# Antibody substitutions against a Nocardia carrier protein

A lysine projects from a helix of the target, a carrier domain-containing protein from Nocardia, and meets an aspartate from each chain of the starting antibody Fv.

Target sequence: MRDFELDDLSRLYRACEGADVDLTDKTLDEPFAELGLDSLATIELAERIQREWHVRIPMLLPNETVEILRTPRLALQYVNKLLAAAHEQQ

Starting Fv: VH: QVQLQESGPGLVKPSQTLSLTCSFSGFAGYLIEFPVGWIRQPSGKGLEWLAHIDDEDETSYNPSLKSRLTISKDTSKNQVSLKITSVTAADTAVYFCARPLFSDPVFLSWGQGTLVTVSS VL: DIQMTQSTSSLSASVGDRVTITCRASQSIKEDLNWYQQKPGKAVKLLIYWADVRASGVPSRFSGSGSGTDYTLTISSLQQEDFATYFCQQGKELSVTFGQGTKLEIK

The two are predicted to dock like this:
């Protein structure tokens, strides 16, 4: 599985309620809350990533899911960590 | 926000079994759907990880203590328990329960800790 | 097991100082390194995870860096509330281990 990249994230983000910009290198550290996603929309983003990239993102505690996906940079780091762990797990 | 609270006996005699519970508040879901770990700190010393139980009920234990440890959950009480058998003075410590962040052992939420003293 | 070493057990500093605390792992932990703050009578607080990610609500004066086996926690301008004990912890293996702690004391 190839790495999860900013263009992949931007496409999934754009599908979420409240999203109305393209993600760029300049927005990597902007909280998604300032990019138009409330907590529910951030969970929607997590669900879209999970479905398309076949990763398991725990969503029982929405405030912690929102925390780990707080910025585009964190989302890229977390999802790629999950992809790497799945590969190494056998 | 999920809040964690440890409960324990305070004082235990050597050779007995130490039983601790971790209770959760601040959410309406079922306890079982996130991992929980136990960490202890002897007075004036560092932190020592003891055990985890994950959201699929898989357990893991500190290898040096594994034969004496049992972690379990009680869904009817929304609690996670840790038992330590055959305690000695070396088990005197503050015991914390903590919540790992998903599949990574990043301990985002900690209880306040409960002191357990093993004294003859 | 991966051993975590904090070579300095205590540090004295004054408010306003820049402070660095170091942590070394016995083998590469690929940035799976977390920092915690502990004060007497208070819950342990996560400061930094994955070597350099500041947890929500943690002041910007705290930063982490490092790779491989060598990691640092930096407090850029020490405040009164920052006097505490700081622990590093590896998360590379499920059997996690902590450094022995660095106590930061008022000078």
């Amino acid at each position: 599985m190839r790495d999860f990249e900013l263009d992949d994230l931007s496409r999934l983000y754009r599908a979420c309620e409240g999203a109305d910009v393209d993600l760029t290198d300049k927005t990597l550290d902007e909280p998604f809350a300032e990019l138009g996603l409330d907590s529910l929309a951030t969970i929607e983003l997590a669900e879209r990533i999970q479905r398309e990239w076949h990763v398991r993102i725990p969503m029982l505690l929405p405030n912690e899911t929102v925390e780990i996906l707080r910025t585009p940079r964190l989302a890229l780091q977390y999802v790629n960590k999950l992809l790497a762990a799945a590969h190494e797990q056998q | 926000q999920v809040q964690l609270q440890e409960s324990g006996p305070g004082l235990v005699k050597p050779s007995q079994t130490l039983s601790l519970t971790c209770s959760f508040s601040g959410f309406a879901g079922y306890l079982i759907e996130f991992p929980v770990g136990w960490i202890r700190q002897p007075s004036g010393k560092g932190l020592e990880w003891l055990a985890h139980i994950d959201d699929e009920d898989e357990t893991s234990y500190n290898p040096s203590l594994k034969s004496r440890l049992t972690i379990s959950k009680d869904t009817s009480k929304n609690q996670v328990s840790l038992k330590i058998t055959s305690v000695t003075a070396a088990d005197t410590a503050v015991y914390f329960c903590a919540r790992p962040l998903f599949s990574d052992p990043v301990f985002l939420s900690w209880g306040q800790g409960t002191l357990v003293t093993v004294s003859s | 097991d991966i051993q975590m070493t904090q070579s300095t057990s205590s540090l004295s500093a004054s408010v306003g100082d820049r402070v660095t605390i170091t942590c070394r792992a016995s083998q590469s932990i690929k940035e799976d390194l977390n920092w915690y703050q502990q004060k007497p009578g208070k819950a342990v607080k996560l400061l930094i995870y994955w070597a350099d990610v500041r947890a929500s609500g943690v002041p910007s004066r705290f930063s982490g860096s490092g790779s491989g086996t060598d990691y640092t926690l930096t407090i850029s301008s020490l405040q009164q509330e920052d006097f505490a004990t700081y622990f590093c912890q590896q998360g590379k293996e499920l059997s996690v281990t902590f450094g022995q702690g660095t106590k930061l004391e008022i000078k």

All structures and outcomes here are computed predictions, plausible but untested by experiment. Numbering is sequential along each chain. Binder residues are marked heavy or light, and unmarked residues belong to the target.

The lysine is K81, paired with heavy D104 and light D32. The site also includes a helical face bearing E64, E67, I68, R70, L74 and Y78, and a loop running from R56 to L61. The baseline is the best design so far, initially the starting Fv.

## Trial 1

Heavy D to E at position 55, with heavy S to Y at position 60, has a negative predicted binding outlook. Heavy D55 forms a salt bridge with R56, while heavy S60 has no steady contact. The variant cannot be placed confidently; a longer acid may misalign the bridge, but either substitution could be responsible.

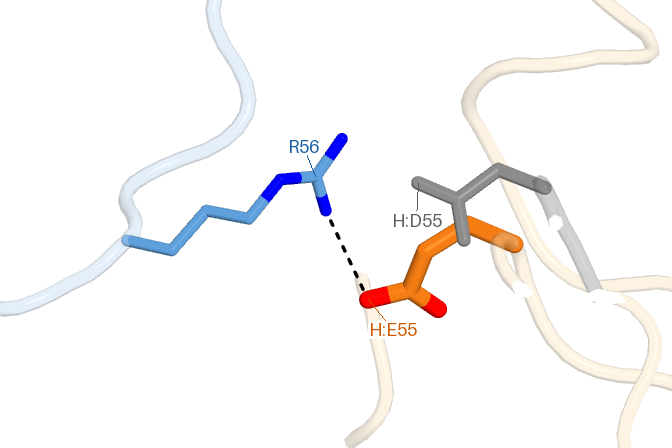
Heavy D to E at position 55 beside R56, with the old side chain gray, the new orange and target residues blue. Here and below, any dashes link polar atoms that lie close in one sampled model; a bond that most other predictions lack is treated as absent in the text.

## Trial 2

Light Y to M at position 49 is predicted to weaken affinity. This framework tyrosine only grazes E67, I68 and L74, yet methionine leaves no reliable pose. Such faint contacts do not explain the loss.

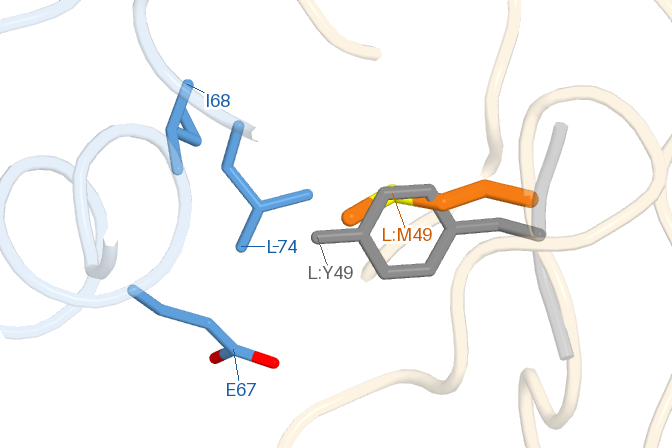
Light Y to M at position 49, near E67, I68 and L74.

## Trial 3

Heavy D to P at position 55, with light Y to L at position 49, is harmful to modelled binding. Proline removes the charge facing R56, and leucine removes the ring beside E67 and I68. Either could account for the uncertain placement.

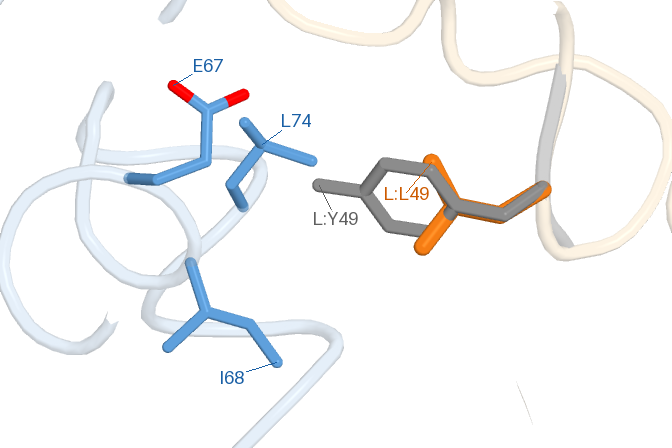
Light Y to L at position 49, overlaid on the baseline pose near E67, I68 and L74.

## Trial 4

The sequence containing heavy Y to T at position 30, heavy F to M at position 102 and light V to S at position 53 is expected to bind more loosely. In the baseline, heavy F102 rests against P58 and light V53 against L74, while heavy Y30 has no regular partner. Poorer hydrophobic packing is plausible, though no dependable pose shows it.

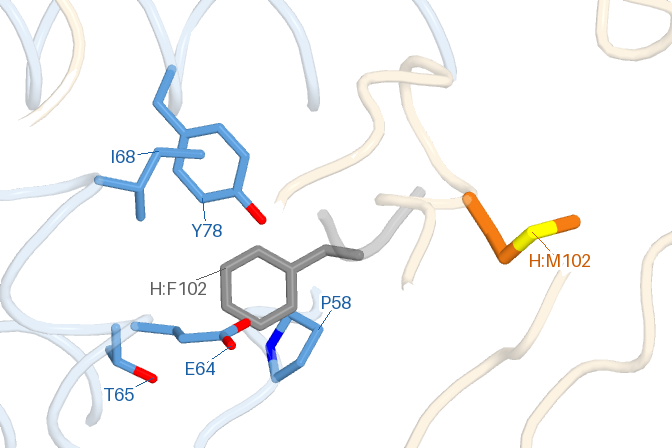
Heavy F to M at position 102, overlaid on the baseline pose near P58, I68 and Y78.

## Trial 5

Light Y to F at position 49, with light R to I at position 54, is predicted to be detrimental. Light R54 hydrogen-bonds to R70 through its backbone, which isoleucine could also do. Suspicion therefore falls on the missing tyrosine hydroxyl, although the substitutions are not separated and the pose is uncertain.

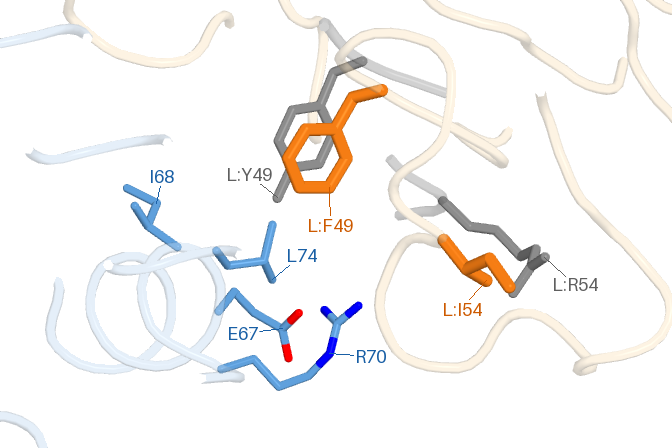
Light Y to F at position 49 and R to I at position 54, near E67, I68, R70 and L74.

## Trial 6

For heavy R to L at position 99, heavy L to V at position 101 and light S to P at position 56, the computed outlook is neutral. The salt bridge to E64 disappears, heavy 101 moves from I68 to E64, and light 56 trades its hydrogen bond to E67 for packing. The pose shifts, and new contacts with R56, L60 and N63 may compensate. The starting Fv remains the baseline.

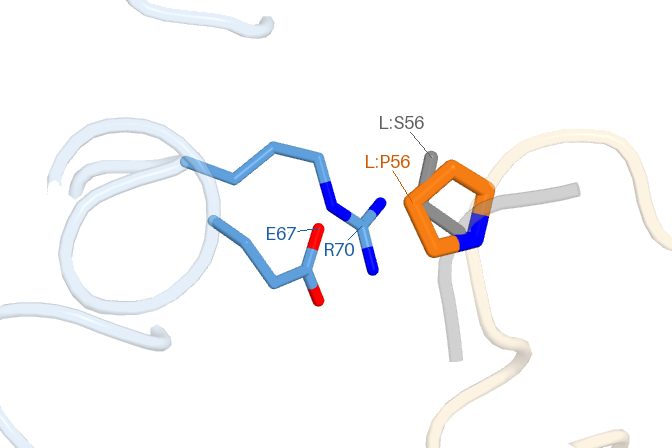
Light S to P at position 56, near E67 and R70.

## Trial 7

Light R to N at position 54 leaves predicted affinity about as it is and is not kept. The hydrogen bond to R70 survives, as suits a contact made by the backbone.

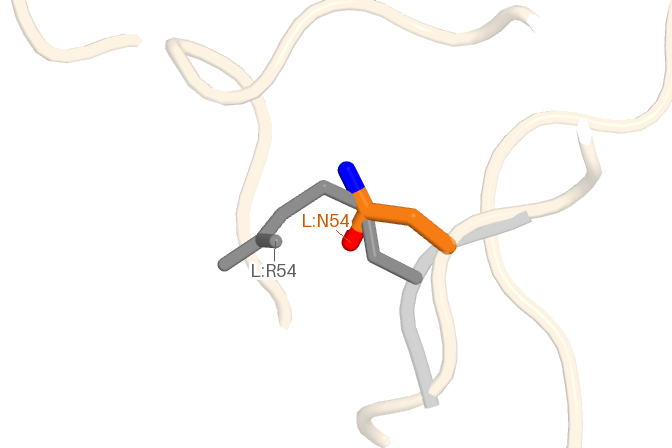
Light R to N at position 54, with no target residue close enough to draw.

## Trial 8

Heavy L to V at position 101, with light A to P at position 55, benefits modelled binding, and both enter the baseline. The valine still lies against I68, and the proline, like the alanine, only brushes E67 and R70. Elsewhere, heavy E56 gains a salt bridge to R56, heavy F102 exchanges P58 for Y78, and heavy E33 eases off L60. Both new residues restrict backbone freedom and may settle their loops, but neither can be credited alone.

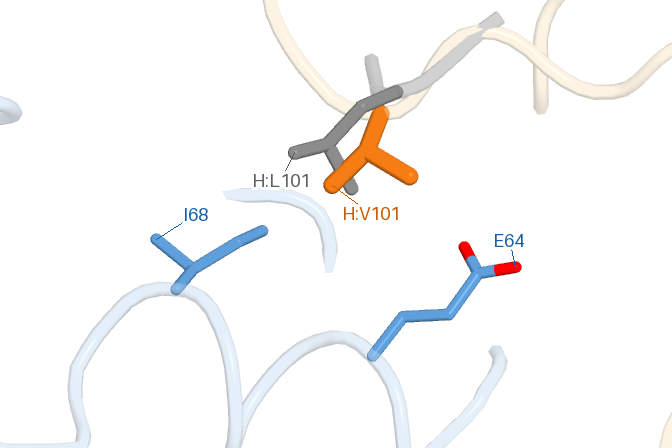
Heavy L to V at position 101, near E64 and I68.

## Trial 9

The sequence containing heavy E to D at position 33 and light R to L at position 54 is expected to bind about as tightly as the baseline. The shorter acid exchanges a glancing contact with L60 for a salt bridge to R56, and the backbone bond to R70 persists. Perhaps R56, already paired with heavy-chain acids, gains little from another. Neither substitution is kept.

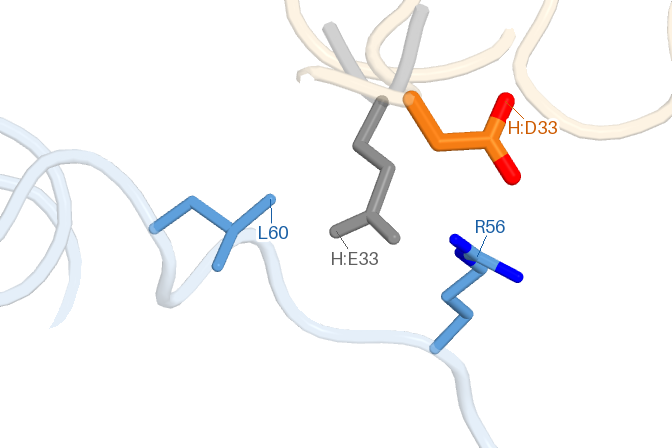
Heavy E to D at position 33, near R56 and L60.

## Trial 10

Three heavy substitutions, E to D at position 33, S to G at position 103 and V to I at position 106, are together predicted to be beneficial and are carried forward. Heavy D33 now sits against L60, while heavy G103 and heavy I106 make faint new contacts with L82 and I68, respectively. Heavy V101 adds E64 and Y78, heavy F102 leaves I68 and Y78 for R56, and heavy E56 loses its salt bridge. Since the aspartate brings no evident gain in trial 9, a rearranged CDR-H3 is a reasonable explanation.

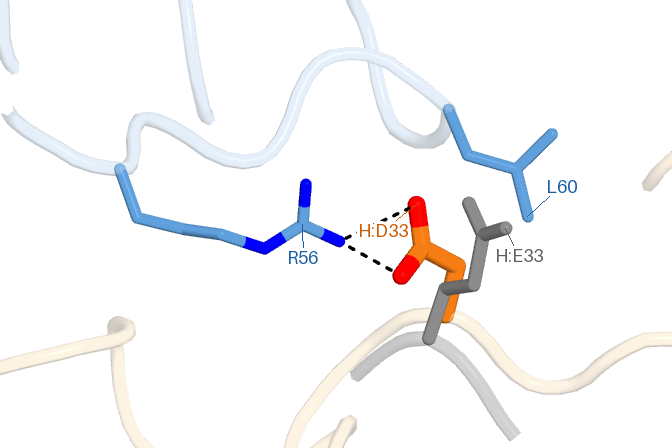
Heavy E to D at position 33, with R56 and L60 alongside.

## Trial 11

Light Y to D at position 49 has a strongly negative predicted outlook. In this baseline the tyrosine hydrogen-bonds to E67 and leans on both E67 and I68. Aspartate yields no trustworthy pose, probably because it removes the ring and brings a negative charge near E67.

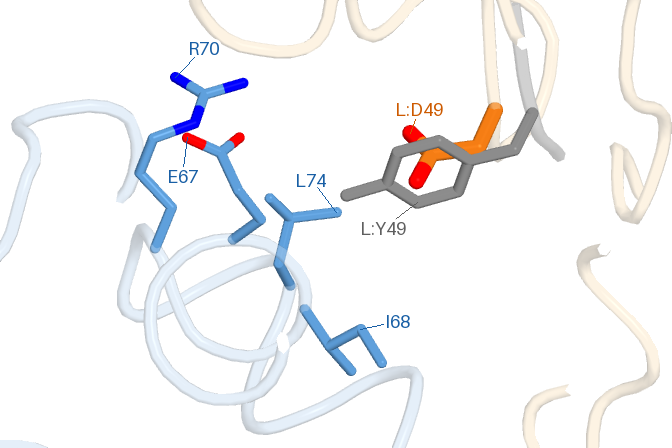
Light Y to D at position 49, near E67, I68, R70 and L74.

## Trial 12

Heavy V to L at position 101, with light R to G at position 54, leaves computed affinity essentially unchanged, so the baseline stands. Leucine gives up E64 but still covers I68 and Y78, suggesting that either aliphatic residue serves. Even glycine preserves the backbone bond to R70.

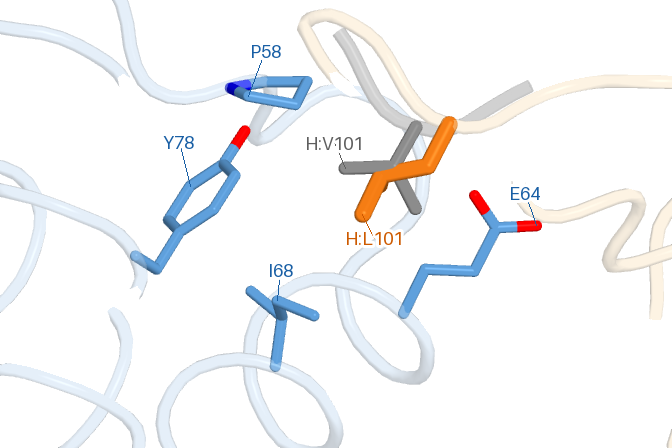
Heavy V to L at position 101, near P58, E64, I68 and Y78.

## Trial 13

Three light substitutions, Y to A at position 49, R to S at position 54 and S to A at position 56, are very harmful to modelled binding. The alanines remove the ring against E67 and I68, along with two hydroxyls that bond to the E67 and R70 patch. No reliable pose emerges, but given the tolerance at light 54, these are the likelier causes.

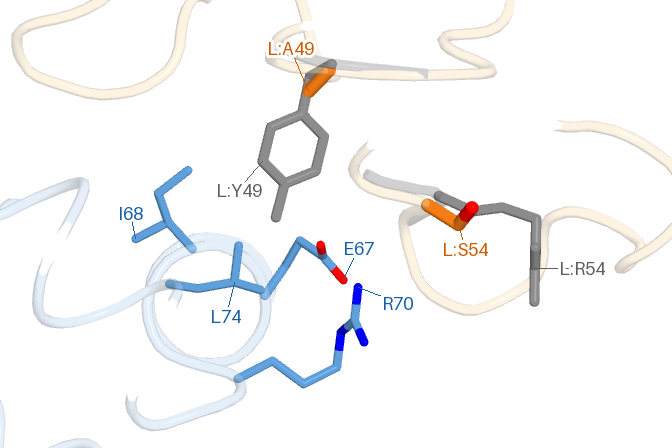
Light Y to A at position 49 and R to S at position 54, overlaid on the baseline pose near E67, I68, R70 and L74.

## Trial 14

The sequence containing light W to E at position 50 is predicted to bind far more tightly and becomes the baseline. Tryptophan spreads across I68, L74, Q77 and Y78, whereas glutamate forms a salt bridge with K81. Matching that charge appears to be worth more than the large ring's packing. Adjustments across the interface may contribute too: heavy F24 and heavy F27 gain L61 and heavy F34 gains M59, although some heavy-chain packing with R56, L60 and E64 is lost.

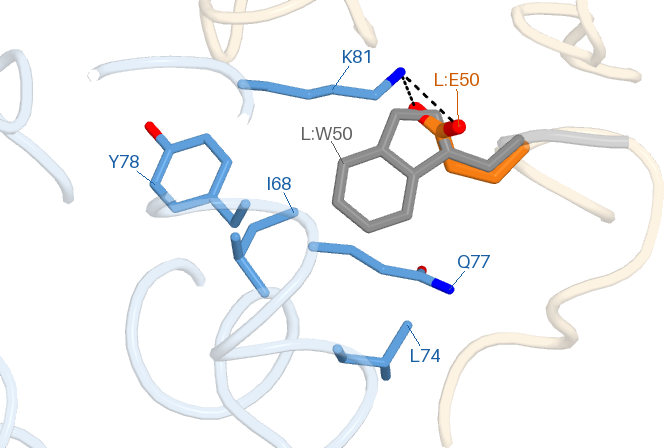
Light W to E at position 50, near I68, L74, Q77, Y78 and K81.

## Trial 15

Heavy D to Y at position 55, with light E to D at position 50, is expected to be strongly detrimental. Tyrosine still touches R56 and M59, but forfeits the salt bridge to R56 and the hydrogen bond to the M59 backbone. Light D50 retains its bridge to K81, so the heavy substitution is the more probable cause.

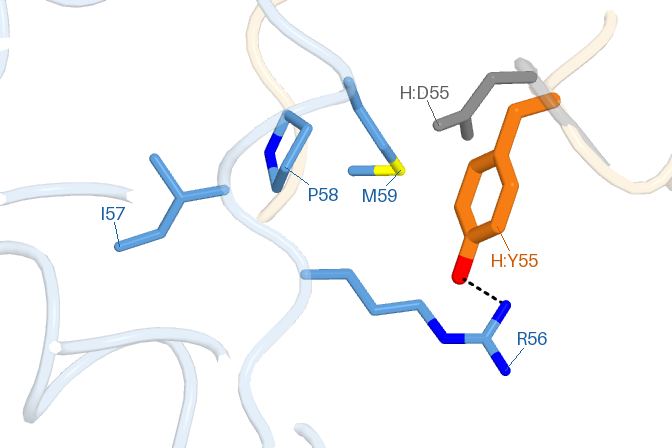
Heavy D to Y at position 55, near R56, I57, P58 and M59.

## Trial 16

For heavy D to P at position 104, the computed outlook is strongly negative. Proline cannot replace the salt bridge to K81 and may also distort CDR-H3. With the placement uncertain, those effects cannot be separated.

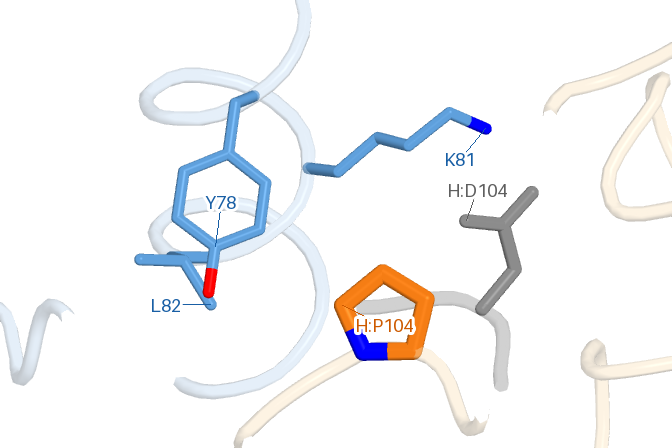
Heavy D to P at position 104, near Y78, K81 and L82.

## Trial 17

Heavy G to I at position 103, light Y to M at position 49 and light S to D at position 56 together sharply weaken predicted affinity. Isoleucine reaches A85, where glycine only skims Y78 and L82. Methionine touches E67 without the tyrosine's hydrogen bonds, and aspartate loses the bond to R70 while placing like charge beside E67. Damage around E67 seems a sufficient explanation, though all three may contribute.

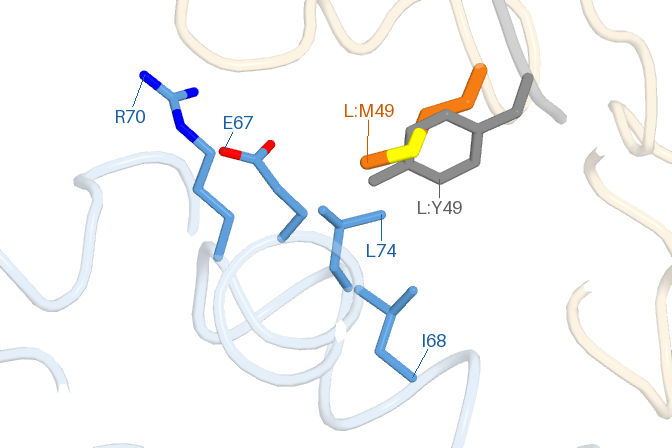
Light Y to M at position 49, near E67, I68, R70 and L74.

## Trial 18

Heavy G to E at position 103 is very harmful to modelled binding. The glycine makes only slight contact with Y78 and L82, and the variant has no convincing pose. The loop may need glycine's flexibility, or a charged side chain may fit poorly beside these hydrophobic residues.

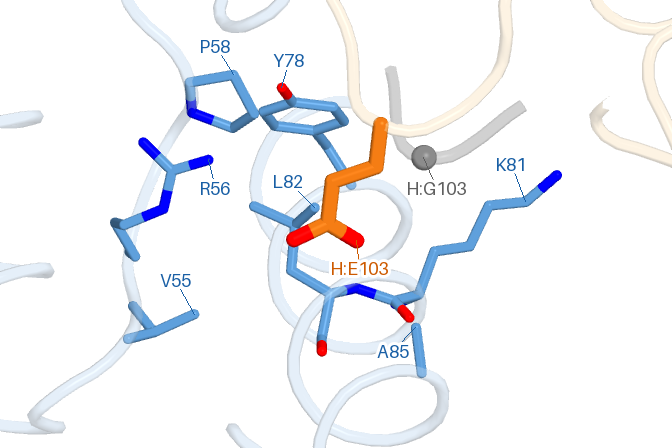
Heavy G to E at position 103, overlaid on the baseline pose near Y78, K81, L82 and A85.

## The resulting design and the target's preferences

The best design overall comes from trial 14 and is predicted to bind far better than the start. It carries heavy D33, V101, G103 and I106, with light E50 and P55.

Final Fv: VH: QVQLQESGPGLVKPSQTLSLTCSFSGFAGYLIDFPVGWIRQPSGKGLEWLAHIDDEDETSYNPSLKSRLTISKDTSKNQVSLKITSVTAADTAVYFCARPVFGDPIFLSWGQGTLVTVSS VL: DIQMTQSTSSLSASVGDRVTITCRASQSIKEDLNWYQQKPGKAVKLLIYEADVRPSGVPSRFSGSGSGTDYTLTISSLQQEDFATYFCQQGKELSVTFGQGTKLEIK

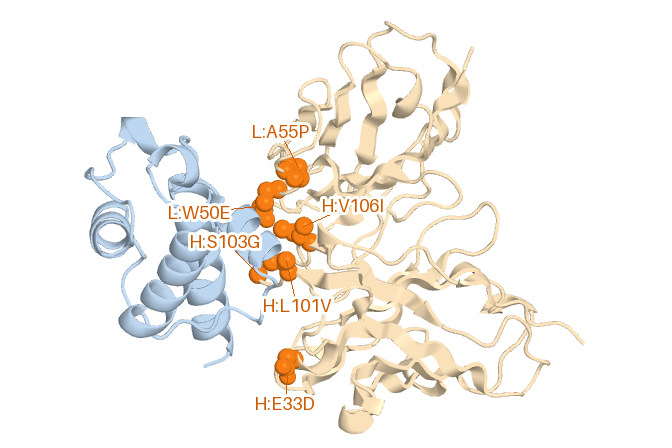
The final complex, with the target pale blue, the binder pale orange and side chains that differ from the start as orange spheres.

The predictions favor acids facing the site's basic residues: light D32, light E50 and heavy D104 around K81, and heavy D55 and heavy E56 at R56. Near E67 and R70 they favor neutral hydrogen-bonding groups, namely tyrosine at light 49 and probably serine at light 56. Light 54 works through its backbone and accepts varied side chains.

The nonpolar surface is met by valine or leucine at heavy 101 against I68 and Y78, light V53 against L74, and phenylalanines at heavy 24, 27, 34 and 102 along the stretch from P58 to L61. Most of these roles rest on modelled contacts rather than isolated substitutions.

The predictions argue against replacing light Y49, bringing acids close to E67, giving up the aspartates at heavy 55 and 104, or putting a large side chain at heavy 103. At light 50, they strongly favor a glutamate that reaches K81 over a bulky tryptophan.